The binder covered an acidic surface of a PepSY-like domain-containing protein from Corallibacter sp. This surface ran across several strands rich in aspartate and glutamate and took in neighbouring loops, one of them bearing a tryptophan. All structures and outcomes described here came from a computational model, and none was measured in an experiment.

Target sequence: MKKQVLIFAATICIAISGQSQDLAQNQVPSVILNTFNNSFPKASDIEWEMDGVLYNVDFEIGWNTDHEIWYNSQGVLVRHKEDITKDELPKVVMNRLKANFKGYAIDDIERMTDEDKISYKIELNTFTRQDLDVIIDQQGNLISKMLD

Starting binder, a 94-residue minibinder: SVQEKFEDAMAEIKDRVDAGSGETADEIEKEINRRMEVITDERMAEIDALKQEPGFAGSPAKQAEAQRERQEFFALKKSVRPEVKAYIRELRRQ

Predicted complex (target, then binder):
């Protein structure tokens, strides 16, 4: 019998991402704090939370760049979300948006790196229909489409 | 003040849009972000200059001042950015 472990883990991660517990900085393991401060010395508005068993940090760099990182208890980066501009999208992703979502304007773009896999969450706005959040992988495949 | 600089940049751009500049919402968004980044970089440079003063590392009071100045700036940014997003979203709906 084949074991089905990976699919269940991905589903659980999606469900858990909506729950968090705020942490004071002194509740974050020093290995994680040292890794973070060395990697992002210009970070500001730093907020720590527990997300399941992962340590989540939300922070800003400069005027318009938001970041979110998840560390495991050993200080290893597991997931990274960051704001990017439309010019930073791969051509194949932009082409998918133009082909499948005509009449929508691109609003916010977030690049997500999940253990080596890169995907893009794109907010799409329109005049006459509900706004959309879409996730497209780096090959241009539509992964999800959600009403905003 | 930094707040006045943010307000002045937005007012100038809104006046230009109201006068019929012909700029797209994307062009307006880029210009707003460019101006706000300049204001941000200048403020961060001022705060970083505090850290370069002699005796900074040995003065908890000077360290706390630099931290307060940075926190105040990012609190202001946190209040301004949603207003900018709302304005750009409104322009796109027109």
């Amino acid at each position: 019998m084949k074991k089905q472990v990976l699919i269940f883990a991905a589903t659980i991660c999606i469900a858990i991402s909506g729950q968090s517990q705020d942490l004071a900085q002194n509740q974050v393991p020093s290995v994680i704090l040292n890794t973070f401060n060395n990697s992002f010395p210009k970070a500001s508005d730093i907020e720590w939370e527990m997300d399941g068993v992962l340590y989540n940090v939300d922070f800003e760099i400069g005027w318009n760049t938001d970041h979110e990182i998840w560390y495991n208890s050993q200080g290893v980066l597991v997931r990274h979300k960051e704001d990017i501009t439309k010019d930073e999208l791969p051509k194949v992703v932009m082409n998918r948006l133009k082909a499948n979502f005509k009449g929508y304007a691109i609003d916010d773009i977030e690049r997500m790196t999940d253990e080596d896999k890169i995907s893009y969450k794109i907010e799409l706005n329109t005049f006459t229909r509900q706004d959309l959040d879409v996730i497209i992988d780096q090959q241009g495949n539509l992964i999800s489409k959600m009403l905003d | 003040s930094v707040q006045e600089k943010f307000e002045d940049a937005m007012a100038e751009i809104k006046d230009r849009v109201d006068a019929g500049s012909g700029e797209t919402a994307d062009e307006i968004e880029k210009e707003i972000n460019r101006r706000m980044e300049v204001i941000t970089d200048e403020r961060m440079a001022e705060i970083d200059a505090l850290k370069q003063e002699p005796g900074f590392a040995g003065s908890p009071a000077k360290q706390a001042e630099a931290q307060r100045e940075r926190q105040e700036f990012f609190a202001l940014k946190k209040s301004v950015r949603p207003e900018v997003k709302a304005y750009i979203r409104e322009l796109r709906r027109q």

At the start, side chains from all three binder helices gathered around the target's Trp63, while lysines and arginines along helix 3 paired with target carboxylates. A script chose the substitutions, all in the binder. Each variant was built on and compared with the template, the best design up to that point.

## Variant 1: D15A and K77R

With D15A and K77R, the design was more likely to bind, by the model, and it became the template. Position 15, in helix 1, had no lasting target contact as either residue. In helix 3, Arg77 kept the lysine's salt bridge to the target's Glu60, hydrogen bond to the Gly62 backbone and packing against Trp63. It added a hydrogen bond to Ser44 and packing against Glu60. Arginine's broad guanidinium group can serve several partners, which may explain the gain, although K77R was not tested alone.

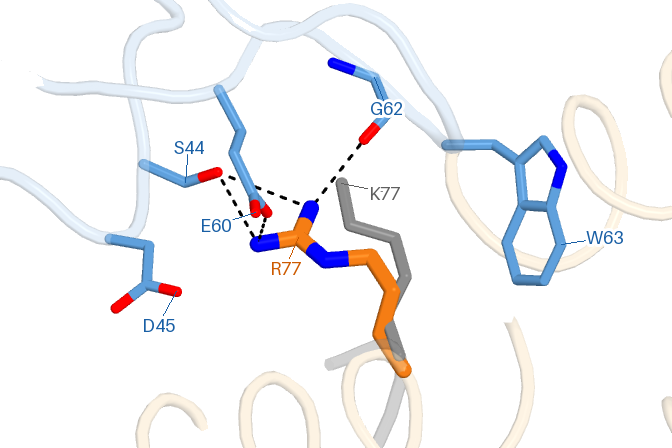
K77R near the target's Ser44, Glu60, Gly62 and Trp63, with the old side chain in gray, the new one in orange and target residues in blue. These views use one predicted model apiece and draw its polar contacts as dashes; the description keeps to bonds found in a majority of the models.

## Variant 2: T40H and R77M

T40H and R77M lowered the predicted likelihood of binding and were discarded. His40, in helix 2, lay against the target's Gly62 and Trp63 as threonine had. Met77 still touched Trp63 but lost arginine's salt bridge and hydrogen bonds. The binder's Phe6, Asn33 and Val80 also stopped packing on Trp63. New polar contacts from the binder's Lys78 and Arg92 apparently did not compensate.

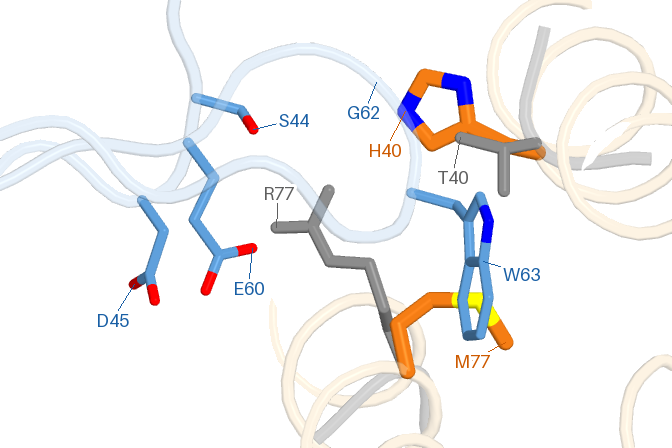
R77M and T40H, with the target's Ser44, Asp45, Glu60, Gly62 and Trp63.

## Variant 3: F74Y, K85N and R92E

The model rated F74Y, K85N and R92E, all in helix 3, far less likely to bind, and could no longer place the binder reliably. Phe74 had rested on the target's Ser44 and Asp45, Lys85 had paired with Asp108, and Arg92 had grazed the region around Asp107. Removing positive charge and adding a carboxylate beside an acidic strand was a plausible cause, but the substitutions were not separated.

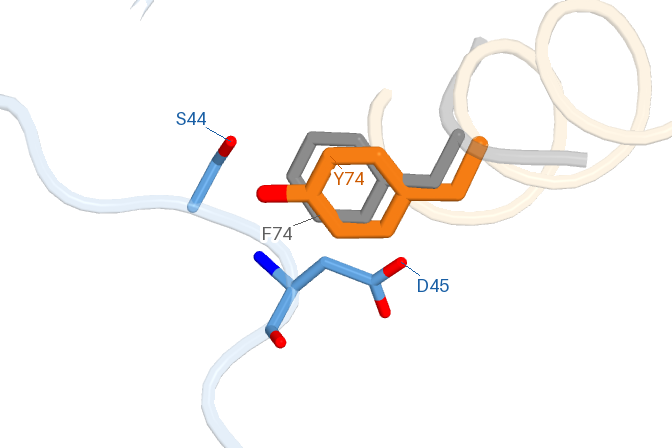
F74Y overlaid on the template's pose, beside the target's Ser44 and Asp45.

## Variant 4: T40S, R81Y and R89Q

Predicted binding became much less likely with T40S, R81Y and R89Q, and no dependable complex emerged. In the template, Arg81 formed salt bridges with the target's Glu60 and Asp66 while lying against Trp63 and Asn64, and Arg89 paired with Asp107. Neutral tyrosine and glutamine could not supply those charges, and serine lacked the methyl group that may have helped Thr40 pack.

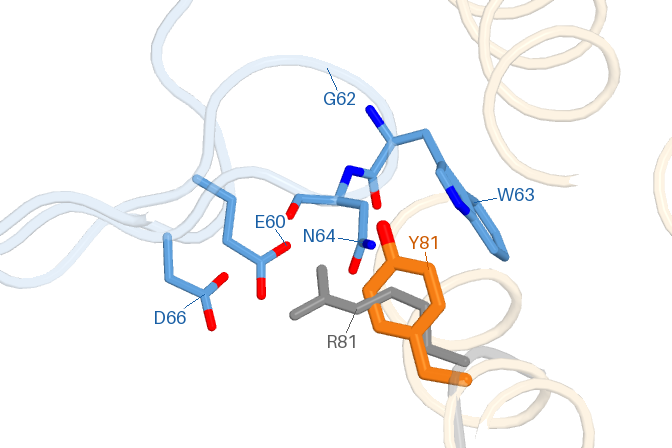
R81Y superimposed on the template's pose, with the target's Glu60, Trp63, Asn64 and Asp66.

## Variant 5: E37Q

E37Q alone left the design far less likely to bind, according to the model. Glu37, in helix 2, had packed on the target's Trp63 and hydrogen-bonded to its backbone. Glutamine is similar in size and can also form hydrogen bonds, so these contacts did not explain why the binder's placement became uncertain.

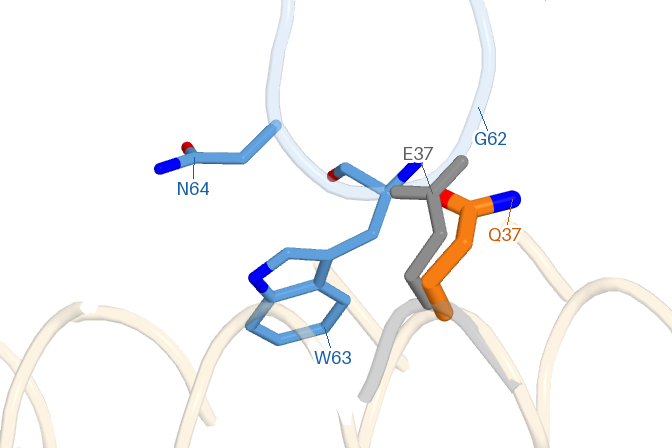
E37Q laid over the template's pose, near the target's Gly62, Trp63 and Asn64.

## Variant 6: R81K

R81K sharply reduced the modelled chance of binding and left the pose unresolved. Lysine kept the positive charge, so charge alone seemed insufficient here. Arginine's longer reach and flat guanidinium group probably let it span the target's Glu60 and Asp66 while packing on Trp63, a combination harder to achieve with lysine's compact amino group.

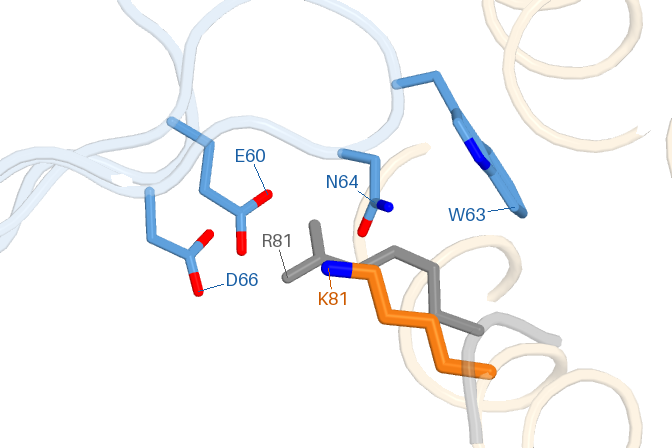
R81K placed on the template's pose, among the target's Glu60, Trp63, Asn64 and Asp66.

## Variant 7: R93E

After R93E, the model judged binding far less likely and found no convincing arrangement. Arg93, at the end of helix 3, had packed against the target's Phe127 without a salt bridge. Such a peripheral contact hardly accounted for so large a loss, though reversing the charge may have weakened the overall attraction to the acidic surface.

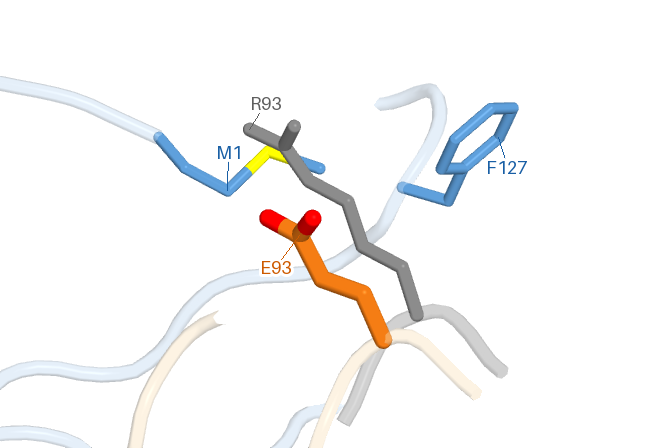
R93E, with the target's Met1 and Phe127.

## Variant 8: R81H and R89M

R81H with R89M was also much less likely to bind in the prediction, with no trustworthy pose. Histidine is shorter than arginine and mostly neutral, making it a poor partner for the target's Glu60 and Asp66. Methionine kept a long side chain at position 89 but offered Asp107 no charge.

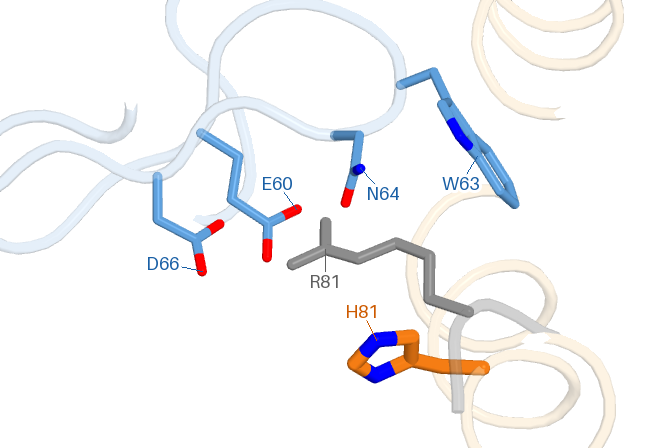
R81H overlaid on the template's pose, with the target's Glu60, Trp63, Asn64 and Asp66.

## Variant 9: R81E and K85H

The computed prospect of binding fell steeply with R81E and K85H, and the binder had no well-defined position. In the template's pose, Glu81 would have faced the target's Glu60 and Asp66, exchanging attraction for repulsion. His85 would probably have given up the salt bridge to Asp108.

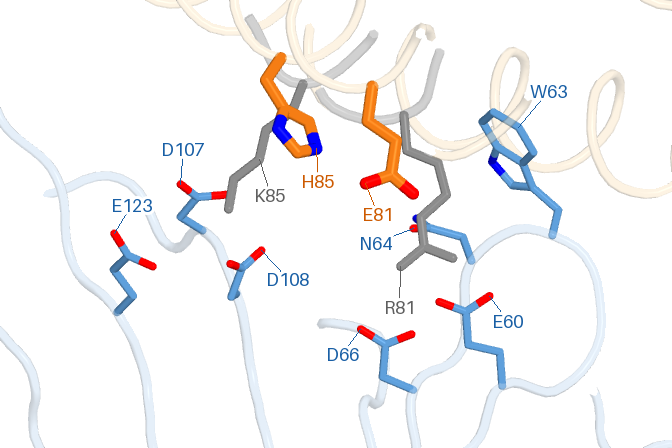
R81E and K85H set onto the template's pose, near the target's Glu60, Trp63, Asp66, Asp108 and Glu123.

## Variant 10: E37Q, R70E and R77P

Combining E37Q, R70E and R77P made binding far less likely, by the model, and gave no reliable complex. Arg70 had only brushed the target's Ala43 and Ser44. Proline removed Arg77's polar groups and, lacking a backbone amide hydrogen, could have distorted helix 3. However, E37Q had already caused a large loss on this template, so proline could not be singled out.

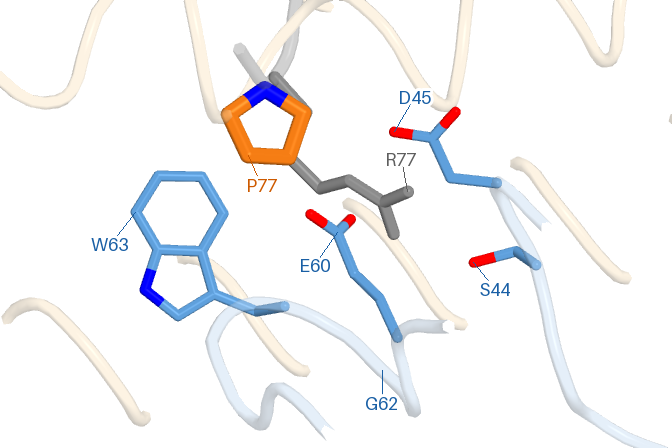
R77P superimposed on the template's pose, with the target's Ser44, Glu60, Gly62 and Trp63.

## Variant 11: K85Y and R93Y

K85Y and R93Y gave a design the model considered much less likely to bind and could not position with confidence. Tyr85 could not replace the salt bridge to the target's Asp108. Tyr93 might in principle have packed on Phe127, but both substitutions stripped positive charge from helix 3, which may have mattered more.

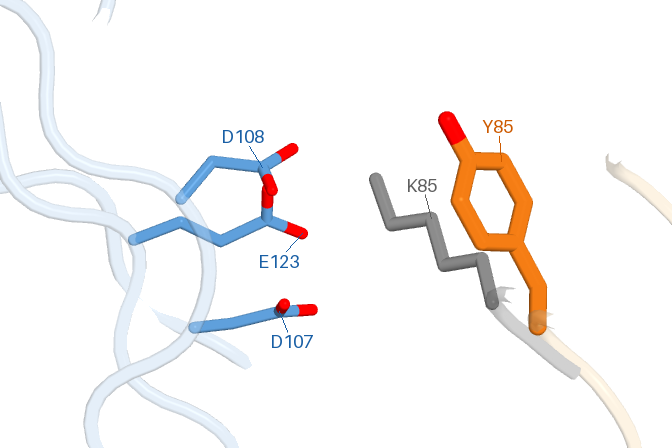
K85Y laid over the template's pose, near the target's Asp107, Asp108 and Glu123.

## Variant 12: D48E and V80Q

With D48E and V80Q, the predicted likelihood of binding dropped greatly and the pose became uncertain. Asp48, in helix 2, had no persistent target contact, whereas Val80 packed on the target's Trp63. A longer, polar glutamine may have disturbed the nonpolar lining around that ring, though an effect of D48E could not be excluded.

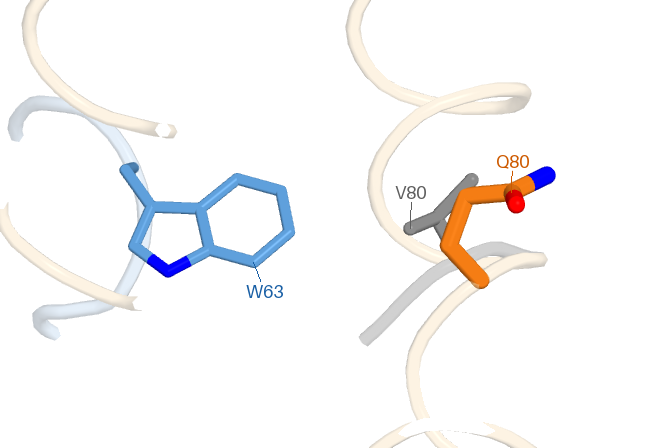
V80Q placed on the template's pose, beside the target's Trp63.

## Variant 13: F74N

F74N was more likely to bind, by the model, and became the new template. Phe74 had covered the target's Ser44 and Asp45. Asn74 touched only Asp45, and the binder's Lys78 gained a salt bridge to that same aspartate. A smaller, polar side chain probably suited this polar loop better and may have left room for the lysine.

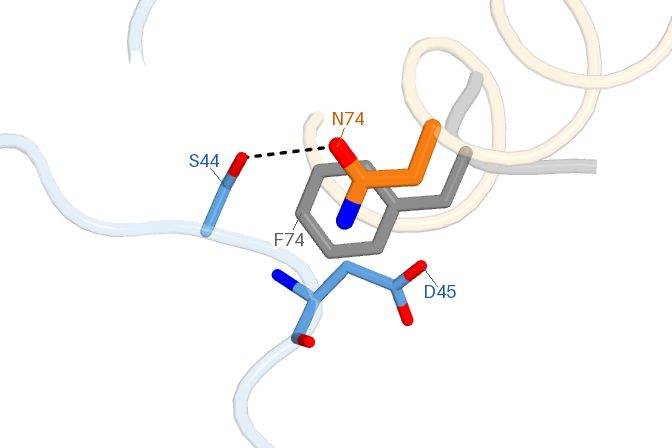
F74N, next to the target's Ser44 and Asp45.

## Variant 14: K30T and E37H

K30T and E37H, both in helix 2, left the modelled chance of binding about the same and were not kept. The binder nevertheless adopted a different pose. Thr30 lost the lysine's salt bridge to the target's Asp87. Position 37 left Trp63, with the histidine instead hydrogen-bonding to the Gly103 backbone and packing on Ala105 and Phe127. A similar outcome thus concealed a different interface.

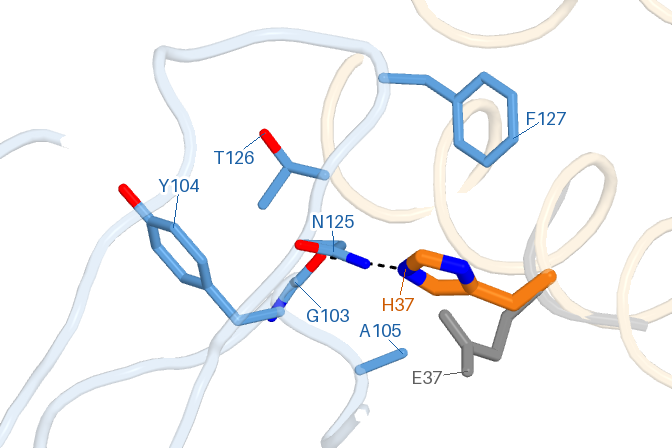
E37H with the earlier binder laid onto the new pose, near the target's Gly103, Ala105 and Phe127.

## Variant 15: R34A, E37Q and R70E

R34A, E37Q and R70E together made the design far more likely to bind in the model's view, and all were carried forward. Position 34 had no sustained target contact before or after. Gln37 kept the glutamate's packing and backbone hydrogen bond with the target's Trp63, while Glu70 lost the arginine's contact with Ser44.

These contacts did not explain the gain. E37Q had been strongly unfavorable alone in variant 5, so its effect may have depended on Asn74 or on the accompanying substitutions.

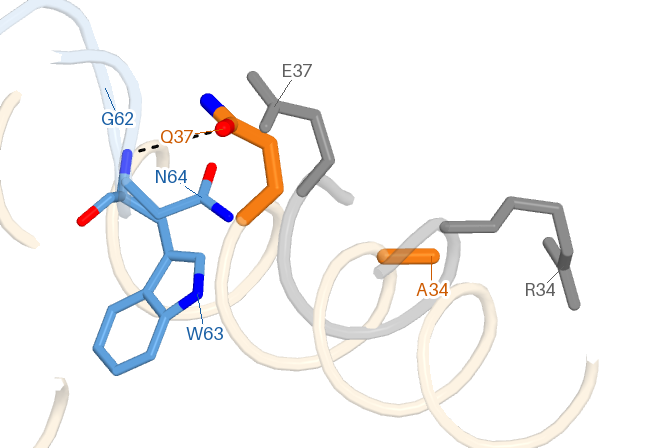
E37Q and R34A, with the target's Gly62, Trp63 and Asn64.

## Variant 16: A19Q and G58S

A19Q and G58S made no appreciable difference to the predicted likelihood of binding, and the template stood. Neither position 19, in helix 1, nor position 58, in a loop, engaged the target steadily before or after substitution.

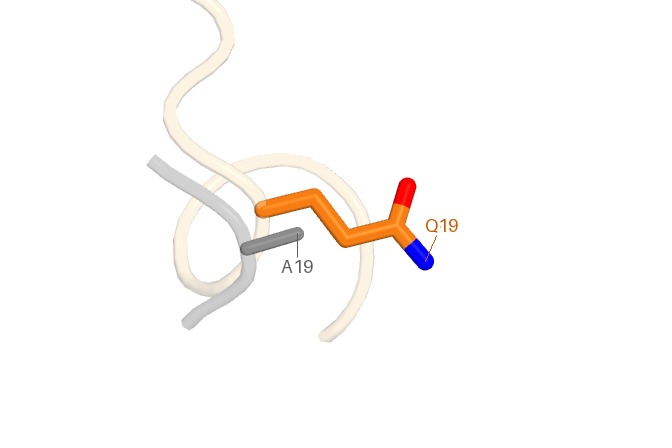
A19Q, with no target residue near enough to be drawn.

## Variant 17: V2T and A9V

The model found V2T with A9V about as likely to bind as the template, which was retained. Both helix 1 positions remained without stable target contacts. Elsewhere, the binder's Arg89 gained a salt bridge to the target's Glu123, with no evident benefit.

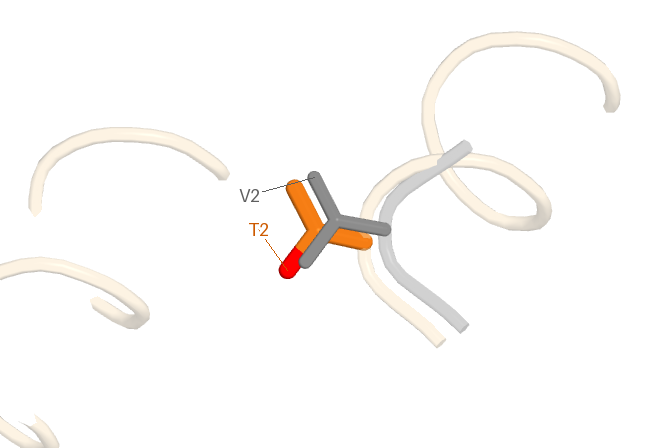
V2T, with no target residue within drawing range.

## Variant 18: G58S

G58S on its own left the computed chance of binding essentially unchanged and was not adopted. As in variant 16, the loop appeared to tolerate serine, which made no lasting contact with the target.

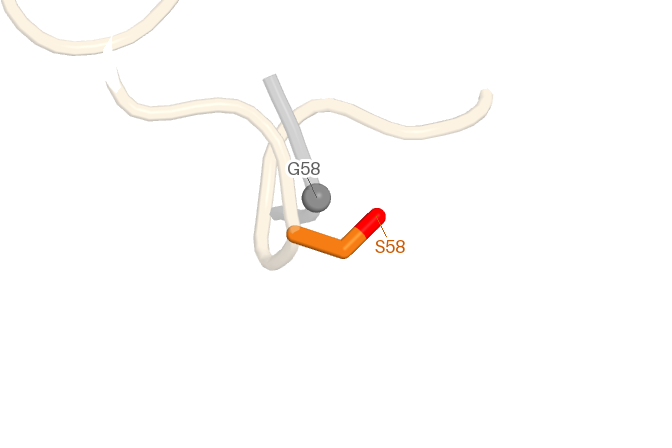
G58S, with no target residue close enough to show.

## The resulting design

Variant 15 was the best overall, carrying D15A, R34A, E37Q, R70E, F74N and K77R. By the model, it was far more likely to bind than the starting design, and its interface was predicted with confidence.

Final sequence: SVQEKFEDAMAEIKARVDAGSGETADEIEKEINARMQVITDERMAEIDALKQEPGFAGSPAKQAEAQREEQEFNALRKSVRPEVKAYIRELRRQ

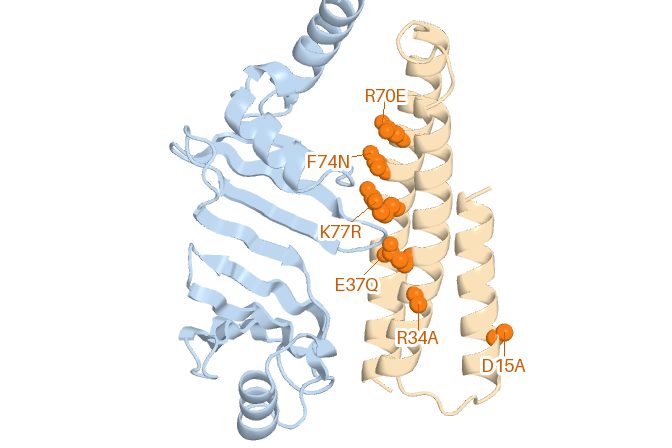
The whole final complex, with the target in pale blue, the binder in pale orange and side chains that differ from the start as orange spheres.

## What the target wants from a binder

The predictions favored a close-fitting enclosure for the target's Trp63. The binder's Phe6, Met36, Val80 and Val84 supplied nonpolar surface, joined by Asn33, Gln37 and Thr40. At the edge of this enclosure, they favored arginine at binder positions 77 and 81, where it could both pack on the ring and reach the target's Glu60 or Asp66. Even lysine was a poor substitute at position 81.

Farther along helix 3, the predictions favored long, positive side chains. In the final complex, the binder's Lys85 paired with the target's Asp108 and Glu123, Arg89 with Asp131 and Arg92 with Asp107, while Arg93 lay on Phe127. Of these, only Arg93 was tested alone. Near the target's Asp45, the model preferred a small, polar asparagine to phenylalanine at binder position 74, alongside Lys78.

The predictions argued against replacing Arg81, removing or reversing positive charge from position 77 onward and, less certainly, putting a polar residue at position 80. Positive charge was not needed everywhere, since the best design had lost arginines at positions 34 and 70. Gln37 was favored only in combination, so it should not be copied without the substitutions that accompanied it.